The target is a cupin from Neomicrococcus.

Target sequence: MTKQSQEQVDRYIALMERQTSEGPTKHAVHELVRDGQLSQLLVYLAEGGQLSDHPKPPAAALQVLRGTITVAWTGENGVAQQEEIATGDLFVLPNAVHNVSPLGGAACFLLTRVVA

Starting nanobody, numbered sequentially along the chain: QVQLQESGGGLVMTGGSLRLSCAVSGRTRDVYIVAWFRQAPGKEREFVSGMNLLIDSTYSADSVKDRFTISRDKTKNTVYLQMNSLKPEDTAVYYCAAKTSLTVAISPNPKAYDYWGQGTQVTVSS

In silico complex, binder last:
Amino acid sequence: MTKQSQEQVDRYIALMERQTSEGPTKHAVHELVRDGQLSQLLVYLAEGGQLSDHPKPPAAALQVLRGTITVAWTGENGVAQQEEIATGDLFVLPNAVHNVSPLGGAACFLLTRVVA
Amino acid sequence: QVQLQESGGGLVMTGGSLRLSCAVSGRTRDVYIVAWFRQAPGKEREFVSGMNLLIDSTYSADSVKDRFTISRDKTKNTVYLQMNSLKPEDTAVYYCAAKTSLTVAISPNPKAYDYWGQGTQVTVSS
């Protein structure tokens, strides 16, 4: 499929930063790849933003491209769990309802998932 | 190539409830945001509530966020606006709109939306 250069990705991140600074919503999304069931999204979280609890576990992994995020969920034993994921880190999302928040400032991550 | 059809409008007393529906058809995989707007006589079209369909996030205008809830049924390609505690100032034609651009936050600007329904009248009487 089509190459997505680092320069193009950087422009999308800058656009999402502007949209979230100029508008009332604190997150933005850009779909980089849709190839059959393969979906890759850039997700930008401005400071104070959050992706609320997702009721269905995604078949998904993420890699942080900018900043740091916290992923929080309830573990198998009912105990609250969280992970801090720093720039460059890869994380497989839990098969549980989870939320995602930026830590210490804005963050951006690449979400890779299987869609219907 | 996206079609939007609103339904569920009508006349209701102050304090009542209505649920609006927006059926989305055509190239539904290209629709990333669905939002509700409203327009009262003599006023500009204003944003009510929107949903990012990629990640199921939502945003509602301050004037309605405690009373209106946006949701969807993925199996029916339908987005809903549950409207509770209705007031006479909620009287308007309500439109659903769709955004098919790839890079998006939910926008209150009507010009950000590519497709529009025909609208459904909501009238809230005293």

All structures and binding effects described here are computed predictions, and none has been tested by experiment.

## Isoleucine at 105

What does p.Ala105Ile do to the nanobody's CDR3 loop? The alanine rests against target Ala28, and its backbone hydrogen-bonds to target Gln19.

The candidate comes out far behind the starting design in the prediction. It has no reliable pose to inspect, but a larger, branched side chain may simply not fit here.

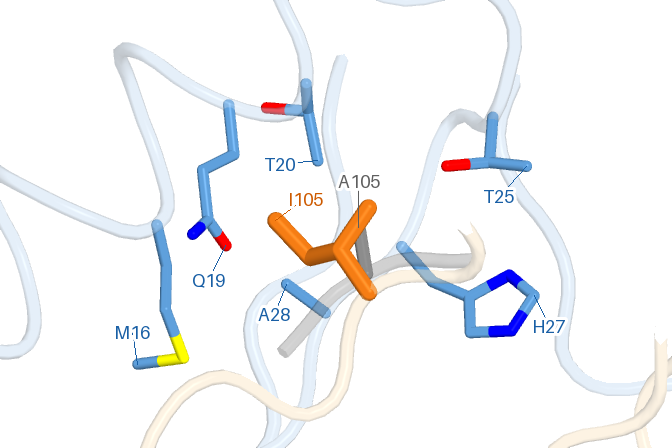
p.Ala105Ile laid onto the earlier design's pose near target Gln19 and Ala28, with the old side chain gray, the new one orange and target residues blue. These views use one predicted model apiece and draw its polar contacts as dashes; the text counts only contacts that most of the models share.

## Histidine at 57

How does p.Ser57His fare in CDR2? The serine lies against target His27 and forms a hydrogen bond with it.

The prediction puts this candidate behind, with no dependable pose. An imidazole ring is much bulkier than a hydroxyl and may be unable to make the same close approach.

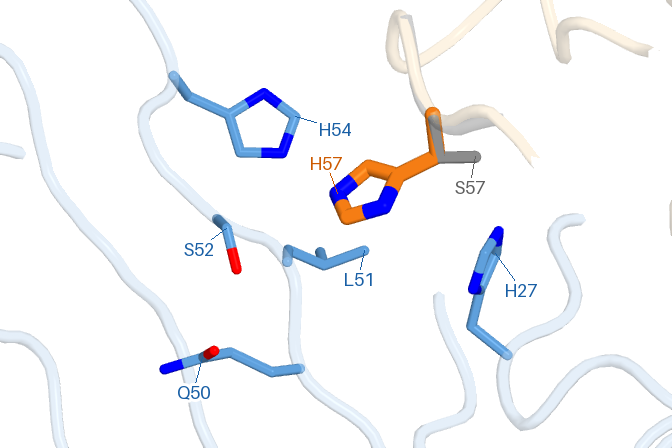
p.Ser57His with target His27, Leu51 and His54.

## Arginine at 59

What happens with p.Tyr59Arg? This CDR2 tyrosine leans on Pro24 and Thr25 in a target loop.

The candidate falls far behind in the prediction, and its placement on the target is uncertain. Aromatic rings pack well against proline, and a flexible, charged chain is probably a poor substitute for that flat surface.

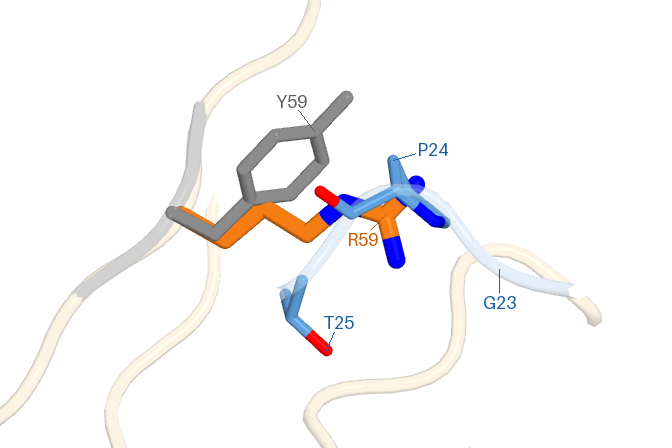
p.Tyr59Arg laid onto the earlier design's pose beside target Pro24 and Thr25.

## Isoleucine at 104

Does the extra carbon of p.Val104Ile matter? The CDR3 valine pairs with Val29, on a target strand, through a backbone-to-backbone hydrogen bond.

It does: the candidate comes out behind in the prediction. Without a trustworthy pose the cause is unclear, though even a little added bulk might disturb the backbone pairing.

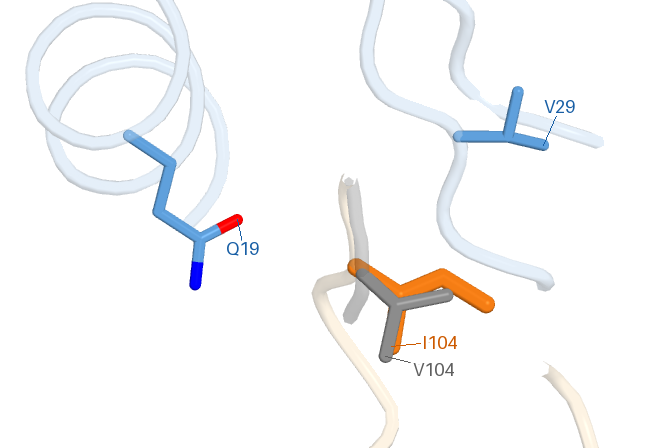
p.Val104Ile with target Gln19 and Val29.

## Arginine at 102

What comes of p.Leu102Arg? The leucine, also in CDR3, makes a backbone-to-backbone hydrogen bond with target Glu31.

This candidate comes out ahead in the prediction and becomes the working design. Arg102 keeps the pairing and adds a hydrogen bond to the backbone of target Glu31. That bond may help, although the gain could also come from removing a leucine whose greasy side chain had no evident packing partner on the target.

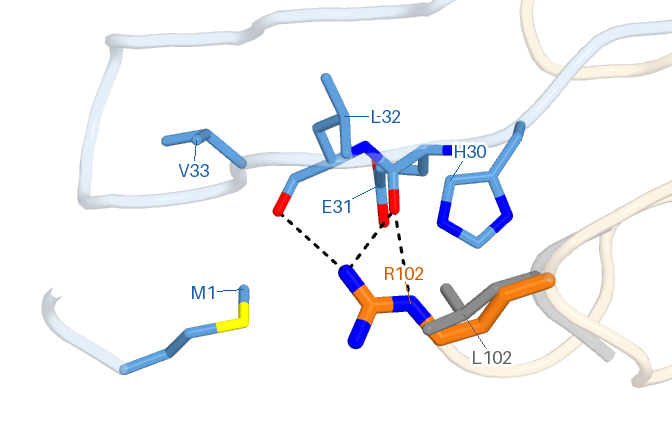
p.Leu102Arg with target His30, Glu31 and Leu32.

## Tryptophan at 105

How does the interface respond to p.Ala105Trp? In the working design, the alanine's contact is with target Ala28.

The candidate trails in the prediction. The tryptophan packs against target Gln19 and Ala28 and hydrogen-bonds to Gln19, while binder Asp30 gains a salt bridge and binder Tyr32 a hydrogen bond, both with target Arg34. However, binder Thr103 loses its backbone hydrogen bond to target Gln19. The large ring probably shifts CDR3, at a cost the new contacts do not repay.

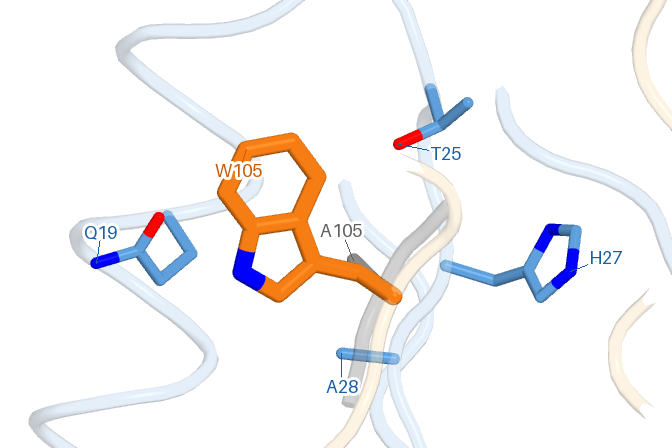
p.Ala105Trp with target Gln19, His27 and Ala28.

## Phenylalanine at 103

What is the effect of p.Thr103Phe? The CDR3 threonine nestles against target Leu15, Met16 and His30. It hydrogen-bonds to His30 and, through its backbone, to target Gln19.

In the prediction, the candidate lands behind the working design. The phenylalanine touches target Tyr12, Leu15 and His30, but the threonine's hydrogen bonds are gone. Nearby packing rearranges, and binder Arg102 loses its backbone pairing with target Glu31. This site seems to suit a compact side chain that can both pack and hydrogen-bond.

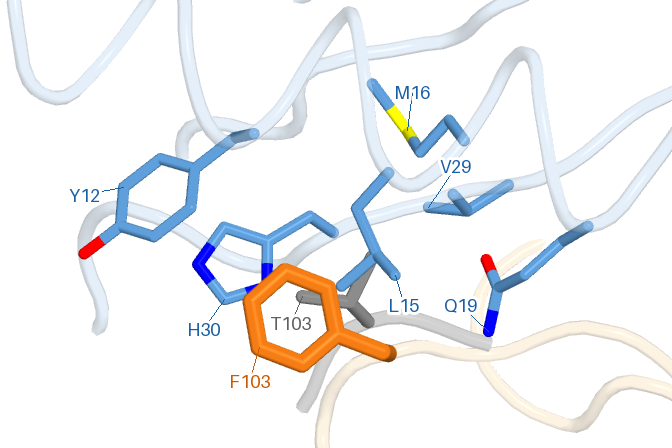
p.Thr103Phe with target Tyr12, Leu15, Met16, Gln19 and His30.

## Tyrosine at 52

Does p.Asn52Tyr change the picture in CDR2? The asparagine only grazes target Val29.

The prediction has the two designs about level, so the working design stays. The tyrosine packs against target His27 and Val29 and hydrogen-bonds to the His27 backbone, but binder Leu54 loses touch with Val29. The gain and the loss may roughly cancel.

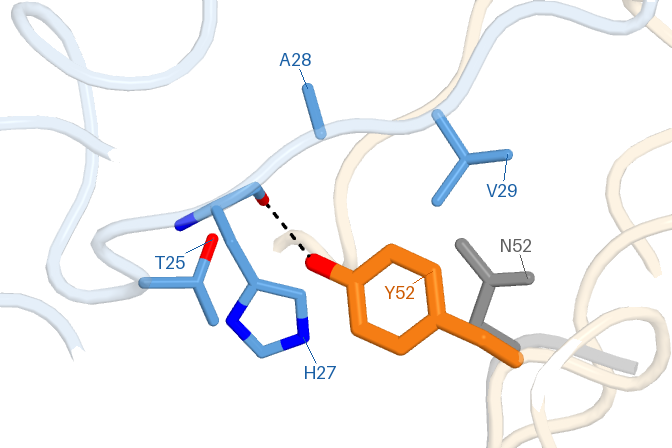
p.Asn52Tyr with target His27 and Val29.

## Valine at 59

What about p.Tyr59Val, which puts a small hydrophobic residue where the tyrosine meets target Pro24 and Thr25?

This candidate comes out behind in the prediction. Valine still reaches both target residues, but presumably covers them less fully. Taken with the arginine result, this suggests that the broad aromatic ring is what suits the loop.

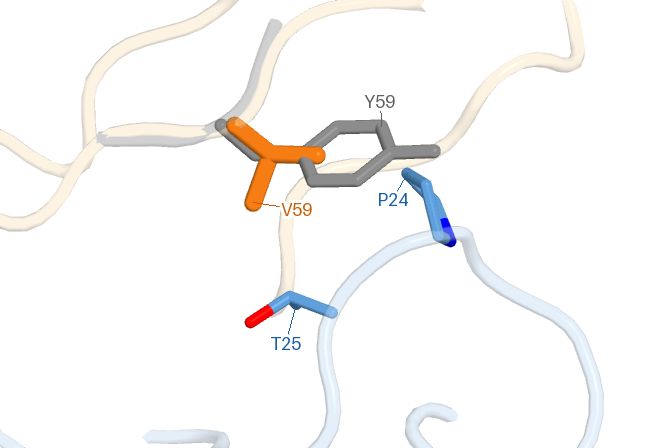
p.Tyr59Val with target Pro24 and Thr25.

## Aspartate at 108

Where does p.Pro108Asp leave the design? This CDR3 proline sits against target Pro24.

The candidate moves ahead in the prediction and becomes the working design, carrying Arg102 with it. The aspartate touches the same target proline and makes no new bond to the target, so the contacts do not explain the gain. A change in the loop's flexibility is one possibility.

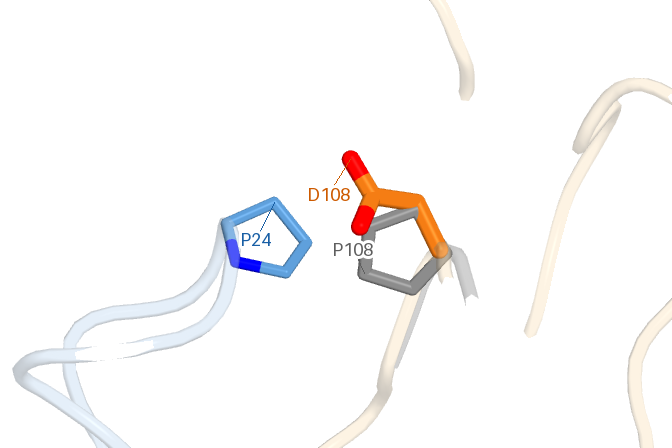
p.Pro108Asp with target Pro24.

## Serine at 106

How much does p.Ile106Ser matter? The CDR3 isoleucine packs against target Thr25.

The prediction places the candidate behind. Serine merely brushes target Pro24 and Thr25, so the likely cost is the nonpolar surface that the longer side chain laid against this loop.

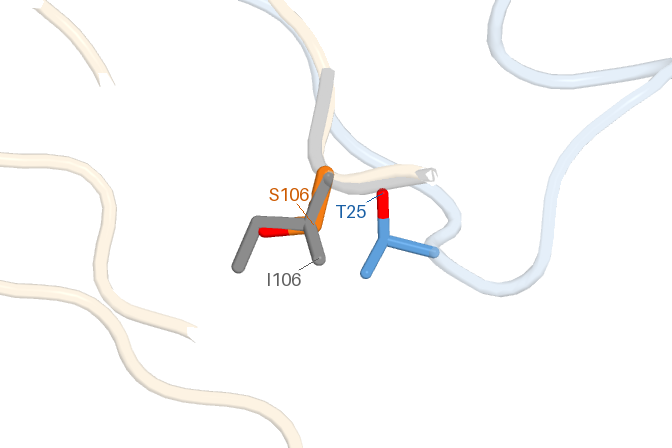
p.Ile106Ser with target Thr25.

## Valine at 105

What does the modest size change of p.Ala105Val bring? In the current working design, the alanine touches target Ala28 and its backbone hydrogen-bonds to target Gln19.

The candidate ends up behind in the prediction. Valine packs against both residues, and binder Val104 gains packing with target Val29, but the backbone bond from position 105 disappears. Binder Thr103 also loses its bond to target Gln19, and binder Arg102 loses one it had been making to the backbone of target Leu32. With isoleucine, tryptophan and valine all trailing alanine, added bulk here appears to push CDR3 out of its preferred position.

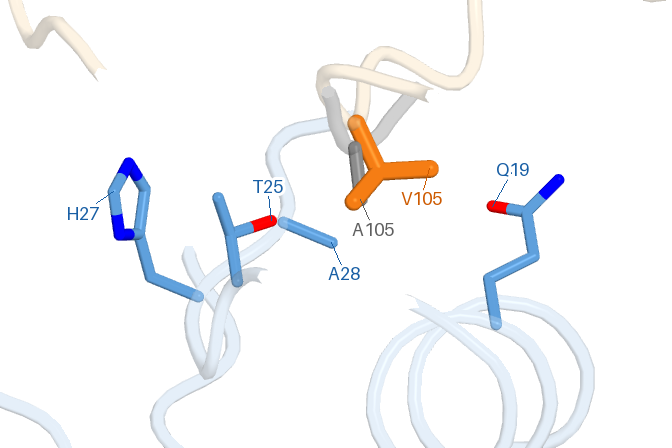
p.Ala105Val with target Gln19 and Ala28.

## Proline at 102

What follows from p.Arg102Pro? The arginine pairs backbone to backbone with target Glu31, and also hydrogen-bonds to the backbones of target Glu31 and Leu32.

The candidate comes out about even in the prediction, and Arg102 is retained. Proline keeps the backbone pairing, gives up the other bonds and packs against target His30. Its packing and rigidity may make up the difference, which suggests that a positive charge is not essential here.

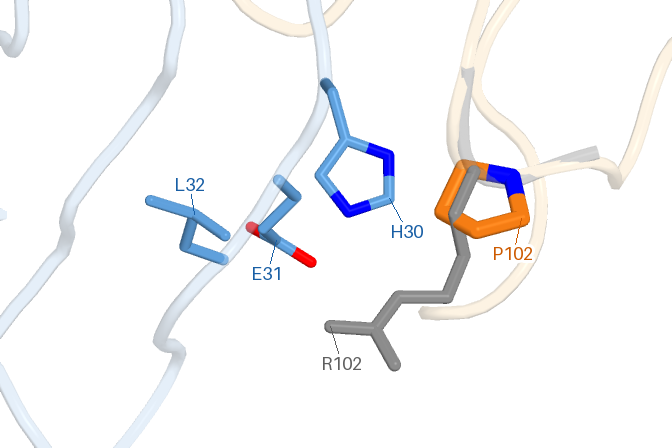
p.Arg102Pro with target His30, Glu31 and Leu32.

## Phenylalanine at 54

How does p.Leu54Phe play out? This CDR2 leucine packs against target Val29, Glu31 and Leu41, and its backbone hydrogen-bonds to target Arg113.

The prediction leaves the candidate far behind. Phenylalanine keeps the same partners, but binder Tyr32 no longer packs against target Glu31, and binder Arg102 loses its bond to the target Leu32 backbone. The rigid ring may crowd neighboring loops, though these changes alone hardly explain so large a drop.

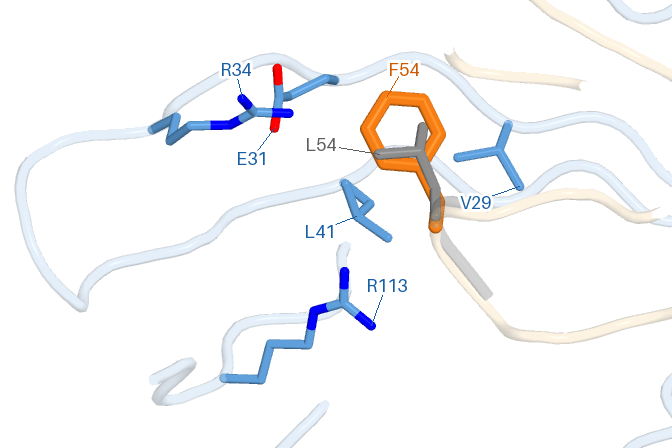
p.Leu54Phe with target Val29, Glu31, Leu41 and Arg113.

## Arginine at 32

What does p.Tyr32Arg do in CDR1? The tyrosine lies against target Glu31 and hydrogen-bonds to it.

The candidate comes out ahead in the prediction and becomes the working design, with Arg102 and Asp108 still in place. The new arginine forms a salt bridge with target Glu31. Pairing opposite charges probably outweighs the loss of the tyrosine's packing and of the backbone bond from binder Ala105 to target Gln19.

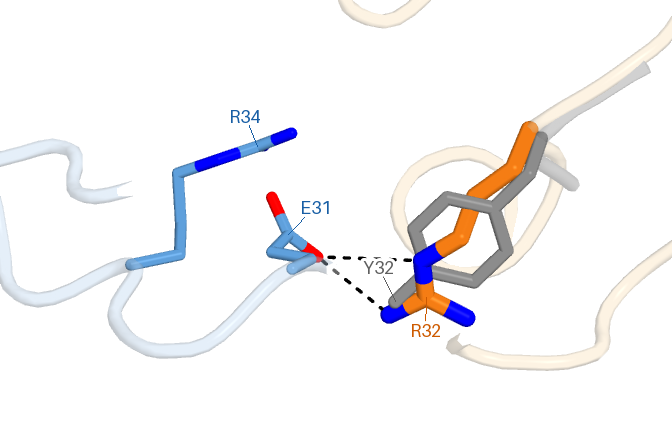
p.Tyr32Arg with target Glu31 and Arg34.

## Threonine at 57

Does the added methyl group of p.Ser57Thr make a difference? The serine still touches target His27 and hydrogen-bonds to it.

The prediction is essentially a tie, so the serine stays. Threonine preserves both interactions, although binder Ile55 loses contact with target Leu51. Set beside the histidine result, this suggests that the position suits a small side chain with a hydroxyl.

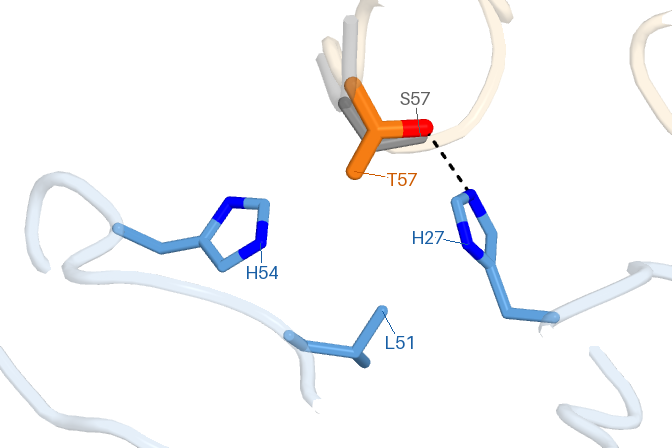
p.Ser57Thr with target His27, Leu51 and His54.

## What the predictions favor

The best design overall carries p.Tyr32Arg + p.Leu102Arg + p.Pro108Asp. It comes out far ahead of the starting nanobody in the prediction, and its interface is modeled with confidence.

Final sequence: QVQLQESGGGLVMTGGSLRLSCAVSGRTRDVRIVAWFRQAPGKEREFVSGMNLLIDSTYSADSVKDRFTISRDKTKNTVYLQMNSLKPEDTAVYYCAAKTSRTVAISDNPKAYDYWGQGTQVTVSS

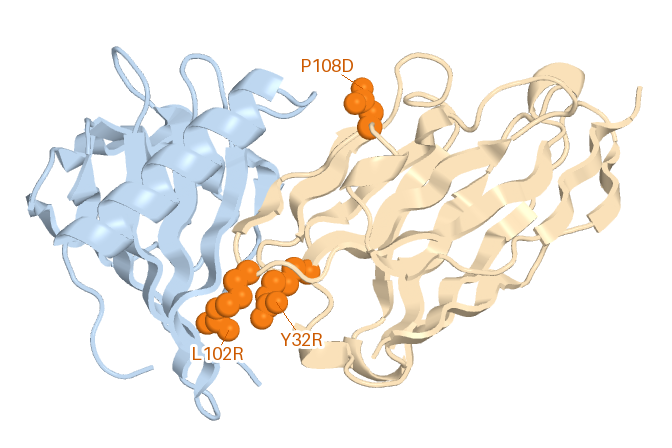
The final complex, with the target pale blue, the binder pale orange and the side chains that differ from the start shown as orange spheres.

The modeled interface centers on the target strand from His27 to Glu31. Binder positions 102 and 104 pair with its backbone, with arginine or proline favored at 102 and valine over isoleucine at 104. Binder Thr103 supplies packing and hydrogen bonds between that strand and the neighboring target helix, while position 105 does best as alanine.

Around this core, the predictions favor a positive charge at binder position 32 to meet target Glu31, leucine at 54 against target Val29 and Leu41, and serine or threonine at 57 for target His27. The target loop at Pro24 and Thr25 seems to want broad packing surfaces, supplied by binder Tyr59 and Ile106. Aspartate is favored over proline at binder position 108, for reasons the contacts leave open.

The changes to avoid are added bulk at binder positions 54 and 103 to 105, histidine at 57, and giving up the ring at 59 or the hydrophobic side chain at 106. In these models, extra contacts tend not to pay when they displace CDR3's backbone hydrogen bonds.